The target is a HicB-like antitoxin from Fastidiosibacteraceae.

Target sequence: MRGDLMKYNINIQEDSNGEYLVTFPDVPEAVTTVEKLTELHTQAADALVSAFDFYIEDKKPIPIPQNIGVDYITLPVGLAAKVYLYNEWLASNLKKTDIASKIGIAPSNLDRLFNLRYRSKIEAIEQALGAFDKHLDIRVI

Starting nanobody, numbered sequentially along the chain: QVQLQESGGGLVQAGGSLRLSCAVSGITLSTYSMYWYRQAPGKQRELVAIINGGGITRYADSAKGRFTISRDNTKNTVYLQMDNLKPEDTAVYYCNAARLYSQYWGQGTQVTVSS

Folding the sequences together gives this model.
Amino acid sequence: MRGDLMKYNINIQEDSNGEYLVTFPDVPEAVTTVEKLTELHTQAADALVSAFDFYIEDKKPIPIPQNIGVDYITLPVGLAAKVYLYNEWLASNLKKTDIASKIGIAPSNLDRLFNLRYRSKIEAIEQALGAFDKHLDIRVI
Amino acid sequence: QVQLQESGGGLVQAGGSLRLSCAVSGITLSTYSMYWYRQAPGKQRELVAIINGGGITRYADSAKGRFTISRDNTKNTVYLQMDNLKPEDTAVYYCNAARLYSQYWGQGTQVTVSS
Repeated sequence: MRGDLMKYNINIQEDSNGEYLVTFPDVPEAVTTVEKLTELHTQAADALVSAFDFYIEDKKPIPIPQNIGVDYITLPVGLAAKVYLYNEWLASNLKKTDIASKIGIAPSNLDRLFNLRYRSKIEAIEQALGAFDKHLDIRVI
Repeated sequence: QVQLQESGGGLVQAGGSLRLSCAVSGITLSTYSMYWYRQAPGKQRELVAIINGGGITRYADSAKGRFTISRDNTKNTVYLQMDNLKPEDTAVYYCNAARLYSQYWGQGTQVTVSS
């Protein structure tokens, strides 16, 4: 059950032009095409972030896959940590201002932690997860 | 130097159409996801449409069926075709080019829809 965290299953279908359609069974909103498989990881991650932006806009939990098949991509660790933080915050029903006060940071700094495209320090993300009694566990595989 | 310059905004009557353009320099458009956002006075900025690096498009519910995002990689330009405009569409519209941890914003163009 617990595989490498933040892997997302992909389906790859080559078309008649030699391009590849990439879909994500666990995130139906994410889809992209790539010309070269060497671009797969970068373009797949981008497609996922673009889809996650709509989940955040709608205040819905971002899907975290339970079962990983043969074909998948791994989300960058910083982005994965932010996805966990967002889902924890959403499940808490706490206001962002309450979280910012609880961990002693400015509201604008908390807003940056919830911005998937802003590069945040891993320590700041873990500090925010501490507001929900959660911690990051780091493994090298 | 990366620059995004929006144009094509203006005043239009409800039911009308506008086409916004976002001219991009300093990056290769096809390697970025391109976004249109809008912000009405006193409101938070909201996502309107995306065209990702693979050319796949997505829309906010408020824009579906009325707005079309597209891009022309030879002109390094992104477009937002807005049809059947409503007064609720009045906002400053912003172009955004993004990858994970890298993004650029335009200055915005005003769209005003009169009833």

Every structure and effect on binding here is computed, a presumably reasonable guess rather than a measurement.

We begin with Y59G/Y101G. The binder's Tyr59 grazes target Phe54, while Tyr101, in CDR3, hydrogen-bonds to the target's Leu79 backbone and lies against Tyr118 and Arg119. Introducing these swaps sharply decreases predicted affinity. No reliable pose emerges, perhaps because glycines remove aromatic surface and loosen the backbone.

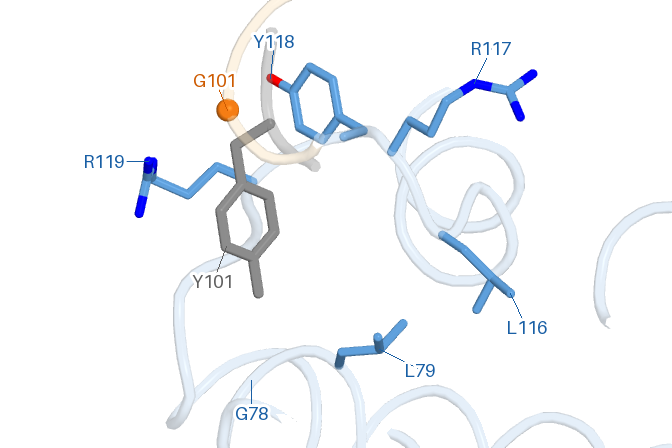
Y101G overlaid on the parent's pose near target Leu79, Tyr118 and Arg119, with the old side chain gray, the new one orange and target residues blue. Throughout, dashed lines are the polar contacts of just the one model drawn; some don't hold up in repeat predictions, and the text doesn't count them.

In G54A/R99L, the backbone of CDR2's Gly54 starts out hydrogen-bonded to target Thr32 and Thr33, and CDR3's Arg99 brushes target Asp46 and Arg117. Predicted binding goes down. Ala54 rests on target Thr32 and Leu99 on target Asp46, which may not repay the lost hydrogen bonds in this setting.

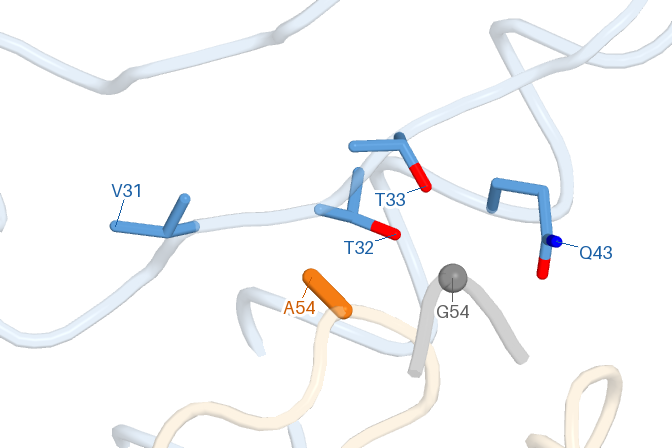
G54A beside target Thr32 and Thr33.

G53T/L100F replaces Gly53, which skims target Gln43 and Asp46, and Leu100, which sits against target Pro76 and Leu79. Per the model, the pair probably lowers affinity greatly. The binder cannot be placed reliably, and either larger side chain might crowd the interface.

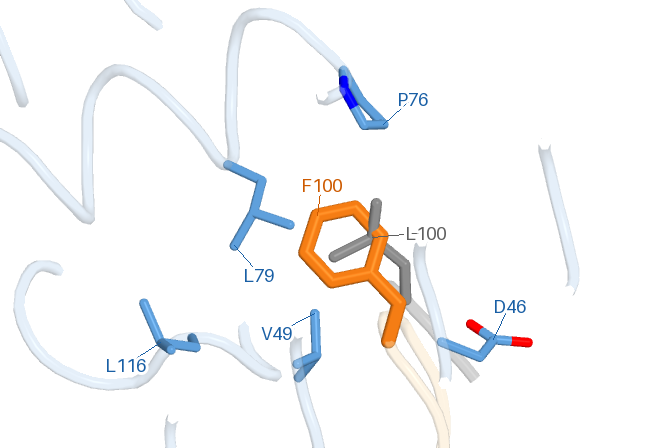
L100F near target Val49, Pro76 and Leu79.

Next comes S33A/R58Y/Y101F. Ser33, in CDR1, hydrogen-bonds to target Asp46, Arg58 lies on target Glu29 and Phe54, and Tyr101 bonds to the target's Leu79 backbone. Against the parent sequence, this variant loses heavily on predicted affinity. Its pose is uncertain. Removing a hydroxyl and a positive charge near target acids could be costly, but the swaps cannot be separated.

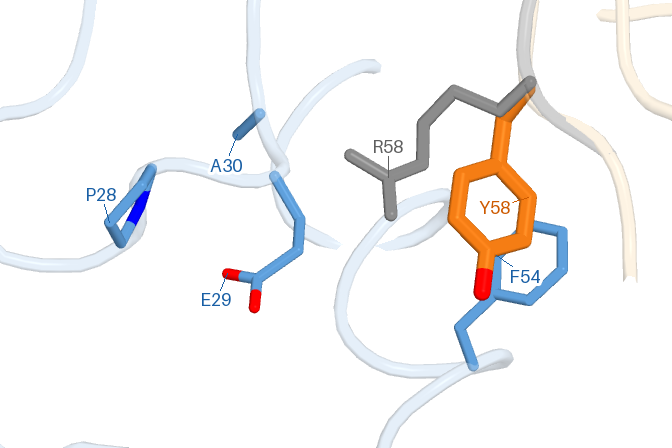
R58Y overlaid on the parent's pose near target Glu29 and Phe54.

N52H/G53A/Y59R alters CDR2, where Asn52 hydrogen-bonds to the target's Val31 backbone and Gly53 and Tyr59 make only glancing contact. When these swaps are introduced, the modelled complex is much weaker. There is no dependable pose to inspect, though a histidine ring may fail to reproduce the asparagine's bond.

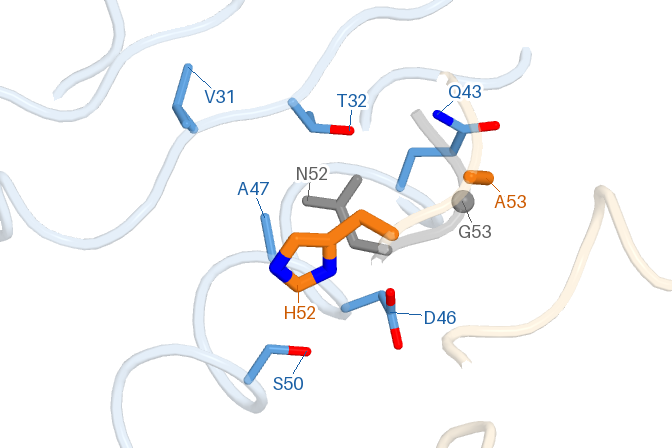
N52H and G53A overlaid on the parent's pose near target Val31, Gln43 and Asp46.

G53I/G54N/I56V changes the glycine near target Gln43, the glycine bonded to target Thr32 and Thr33, and the isoleucine resting on target Val31. In our computational screen, it is predicted to weaken binding. Ile53 makes little contact, Asn54 bonds to the target's Val31 backbone, and Val56 meets target Phe54. The loop apparently shifts, giving up its hold on the threonines.

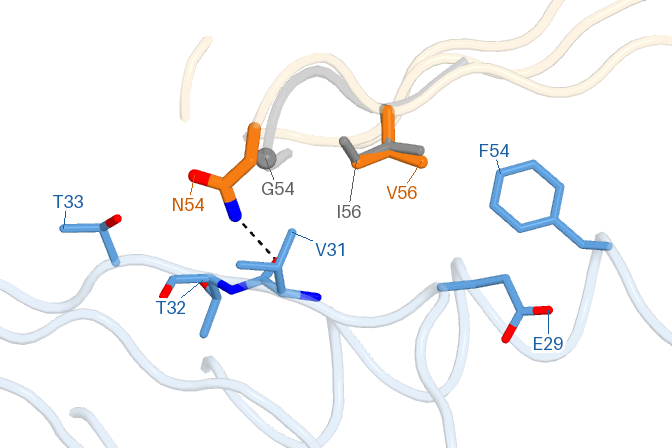
G54N and I56V near target Val31, Thr32 and Phe54, with the old binder overlaid on the new pose.

G53R/R99N replaces two residues that lightly touch target Asp46. Introducing it decreases predicted affinity. Arg53 leans on target Gln43, and Asn99 hardly engages. The binder's Leu100 trades target Leu79 for Ala45, and its Tyr101 leaves target Arg119, so disturbed CDR3 packing may be responsible.

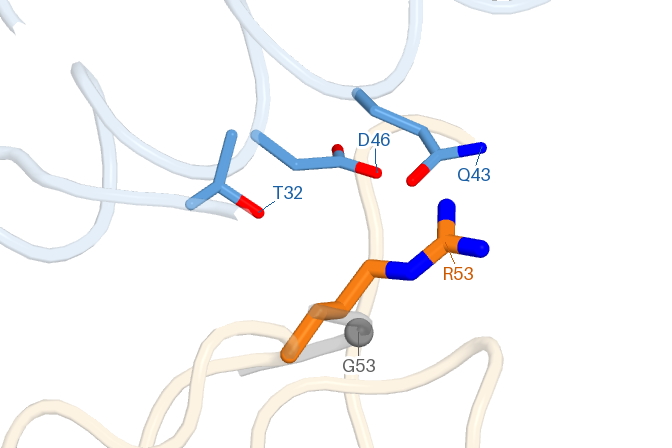
G53R near target Thr32, Gln43 and Asp46.

In T31G/Y101F, Thr31 has no lasting target contact, while Tyr101 touches target Leu79, Tyr118 and Arg119. Predicted binding goes up, and this becomes the parent sequence. Phe101 nestles against target Pro76, Leu79 and Arg119, and the backbone of framework Leu47 gains a hydrogen bond to target Glu57. A ring without a hydroxyl plausibly suits this largely nonpolar patch. Gly31 makes no steady contact but may share the credit, since Y101F fared poorly alongside S33A/R58Y.

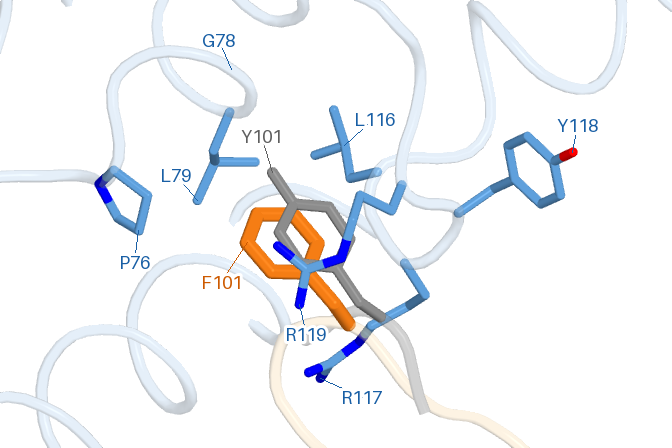
Y101F among target Pro76, Leu79, Tyr118 and Arg119.

Now consider G53S/R99L. In the new parent, Gly53 skims target Thr32, Gln43 and Asp46, and Arg99 makes a backbone hydrogen bond with target Arg117. Per the model, the pair probably leaves affinity about the same, so the parent stays. Ser53 adds little, Leu99 settles on target Thr42 and Asp46, and Leu100 takes over the bond to target Arg117. Phe101 gains target Arg117 but loses Pro76, so the changes may cancel.

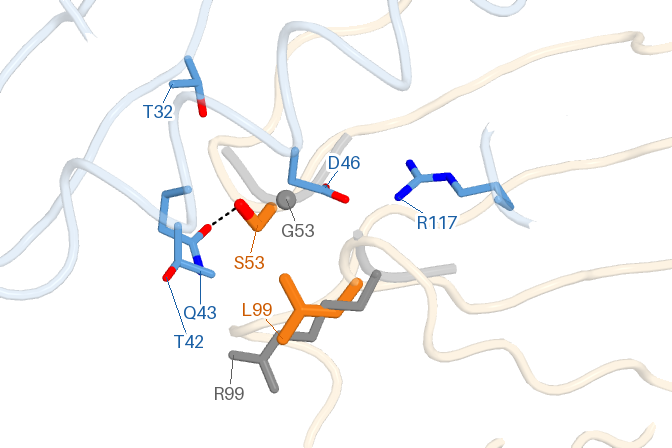
R99L and G53S near target Thr42, Gln43, Asp46 and Arg117.

I50G/G53S pairs the same serine swap with removal of CDR2's Ile50 side chain, which presses on target Ser50 and Phe54. Against the parent sequence, the variant loses badly on predicted affinity. Gly50 scarcely reaches the target, and Ser53 remains peripheral. The binder's Ser33 and Tyr35 gain hydrogen bonds to target Ser50, but Phe101 leaves target Pro76 and Leu79. Lost nonpolar contact may outweigh the polar gains here.

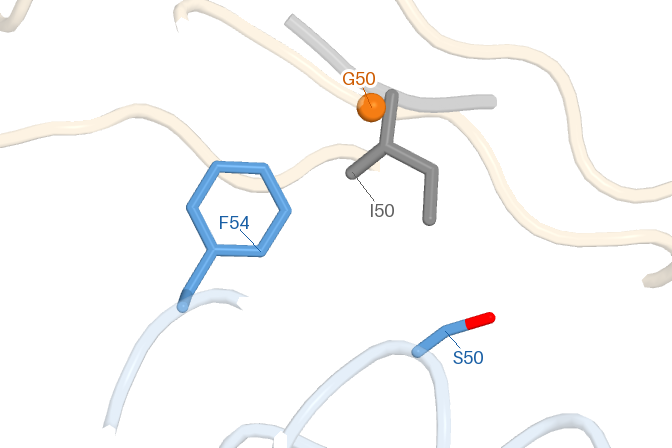
I50G beside target Ser50 and Phe54.

I50G/G53S/R99L combines these swaps, replacing the isoleucine on target Ser50 and Phe54, the glycine near target Gln43 and the arginine bonded to target Arg117. When all three are introduced, the modelled complex is tighter, and this becomes the parent sequence. Ser53 now hydrogen-bonds to target Gln43, and Leu99 covers target Thr42 and Asp46. The binder's Tyr35 bonds to target Ser50, and framework Gln44 to target Asp111.

Compared with the preceding two variants, Gly50 helps when Leu99 is present, and Leu99 helps when Gly50 is present. Perhaps the vacated space lets the binder settle differently, which pays only when leucine steadies CDR3.

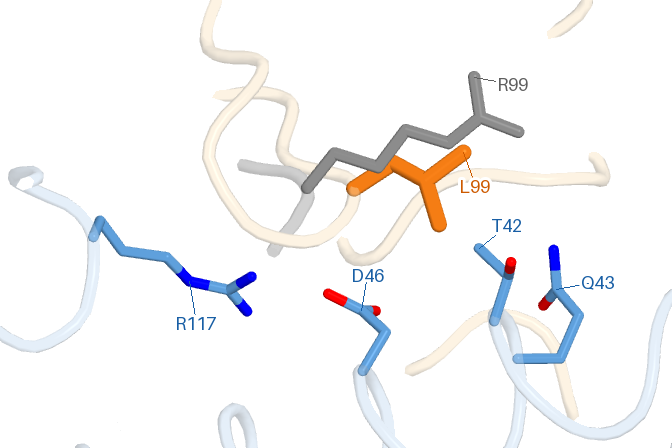
R99L near target Thr42, Gln43, Asp46 and Arg117.

In G54A/S102D, Gly54 has a backbone hydrogen bond to target Thr32, and Ser102 has no regular partner. Our screen predicts stronger binding, and both swaps join the parent sequence. Ala54 fits against target Thr32 and Thr33, although Tyr35 loses a bond to target Asp53. Asp102 makes no steady contact, so the contacts cannot explain any contribution from it. G54A lost ground earlier, when Gly54 also bonded to target Thr33, so the methyl may now cost less.

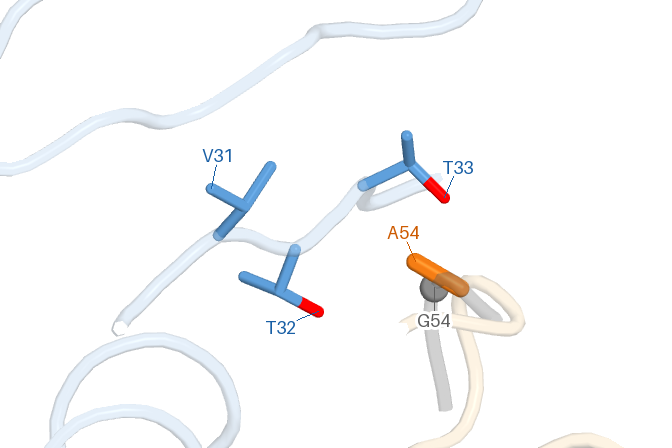
G54A beside target Val31, Thr32 and Thr33.

Y35I/G50E replaces Tyr35, which hydrogen-bonds to target Ser50 and Arg117 and also contacts Phe54, and Gly50, which only grazes target Phe54. Introducing the pair decreases predicted affinity. Glu50 picks up target Ser50 and Phe54, but Ile35 merely brushes target Arg117, and framework contacts with target Glu57 and Asp58 are lost. Isoleucine likely lacks the reach and hydroxyl needed to span this site.

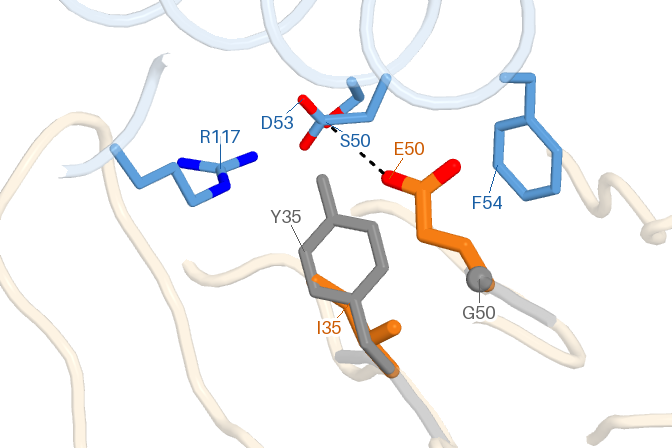
Y35I and G50E near target Ser50, Asp53, Phe54 and Arg117.

G31A/L99P changes Gly31, whose backbone now bonds to target Gln43, and Leu99, which lies on target Thr42 and Asp46. Predicted binding goes down steeply. Ala31 loses contact, Pro99 only skims target Arg117, and Ser53 lets go of target Gln43. Both swaps restrict the backbone and may pull the loops off this helix.

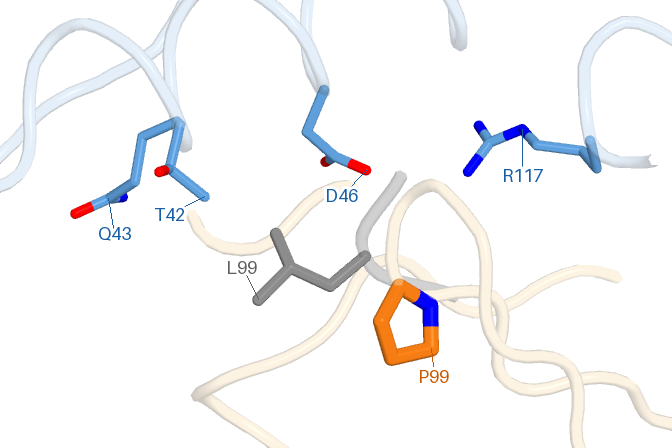
L99P near target Thr42, Asp46 and Arg117.

In S33D/G50R/L100R, Ser33 starts bonded to target Asp46 and Ser50, and Gly50 sits near target Phe54. Leu100 contacts target Thr42, Ala45 and Asp46, with backbone bonds to Asp46 and Arg117. Per the model, these swaps probably lower affinity severely. No trustworthy pose results. Asp33 might repel target Asp46, and either arginine could be hard to bury.

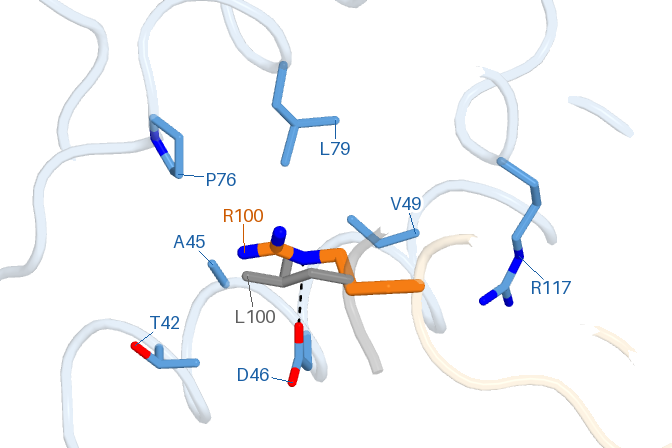
L100R near target Thr42, Ala45, Asp46 and Arg117.

R58F/A98P replaces Arg58, lying on target Glu29 and Phe54, and Ala98, lying on target Arg117. Against the parent sequence, the variant loses by a wide margin on predicted affinity. Its placement is unresolved. Phenylalanine cannot complement the target's glutamate, and proline may distort CDR3.

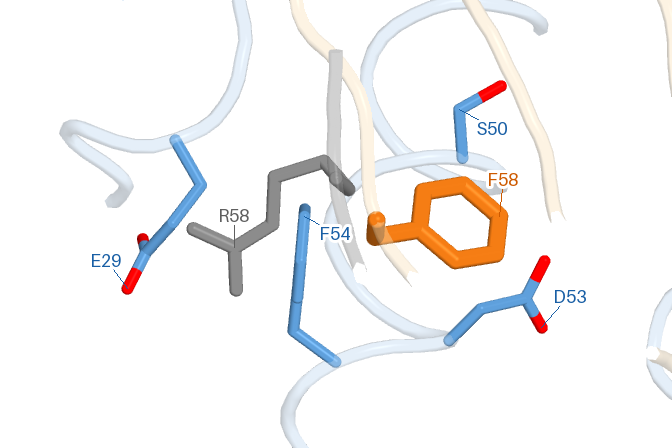
R58F near target Glu29, Asp53 and Phe54.

The best design overall carries T31G/I50G/G53S/G54A/R99L/Y101F/S102D. It has a confidently modelled interface and is predicted to bind far better than the start.

Final sequence: QVQLQESGGGLVQAGGSLRLSCAVSGITLSGYSMYWYRQAPGKQRELVAGINSAGITRYADSAKGRFTISRDNTKNTVYLQMDNLKPEDTAVYYCNAALLFDQYWGQGTQVTVSS

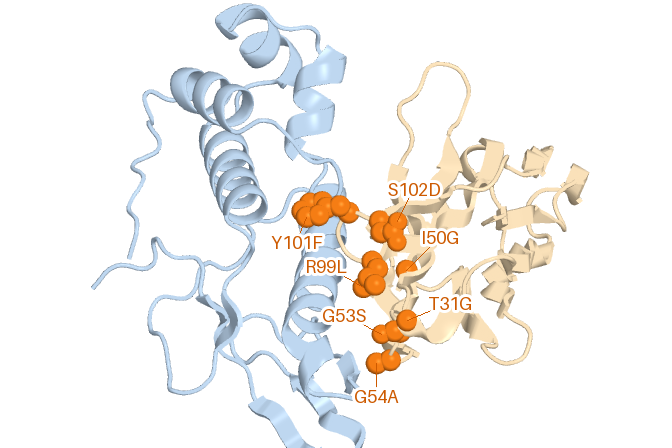
The final complex, with the target pale blue, the binder pale orange and side chains that differ from the start as orange spheres.

The predictions favor small or hydrogen-bonding residues along the target helix bearing Gln43, Asp46 and Ser50: the binder's Gly31, Ser33 and Ser53, with Tyr35 reaching across to target Arg117. In CDR3 they favor nonpolar side chains, with Ala98 on target Arg117, Leu99 and Leu100 around target Thr42 and Asp46, and Phe101 against target Leu79 and Arg119. CDR2 does best with Asn52, Ala54 and Ile56 along target Val31 to Thr33, and Arg58 beside target Glu29 and Phe54. Gly50 is favored only together with Leu99.

The predictions discourage proline at binder positions 98 and 99, bulk at 53, aromatics at 58, added charge at 33, 50 or 100, and loss of the rings at 35 and 101. Each of these came with other swaps, so the cautions apply most firmly to the combinations tried.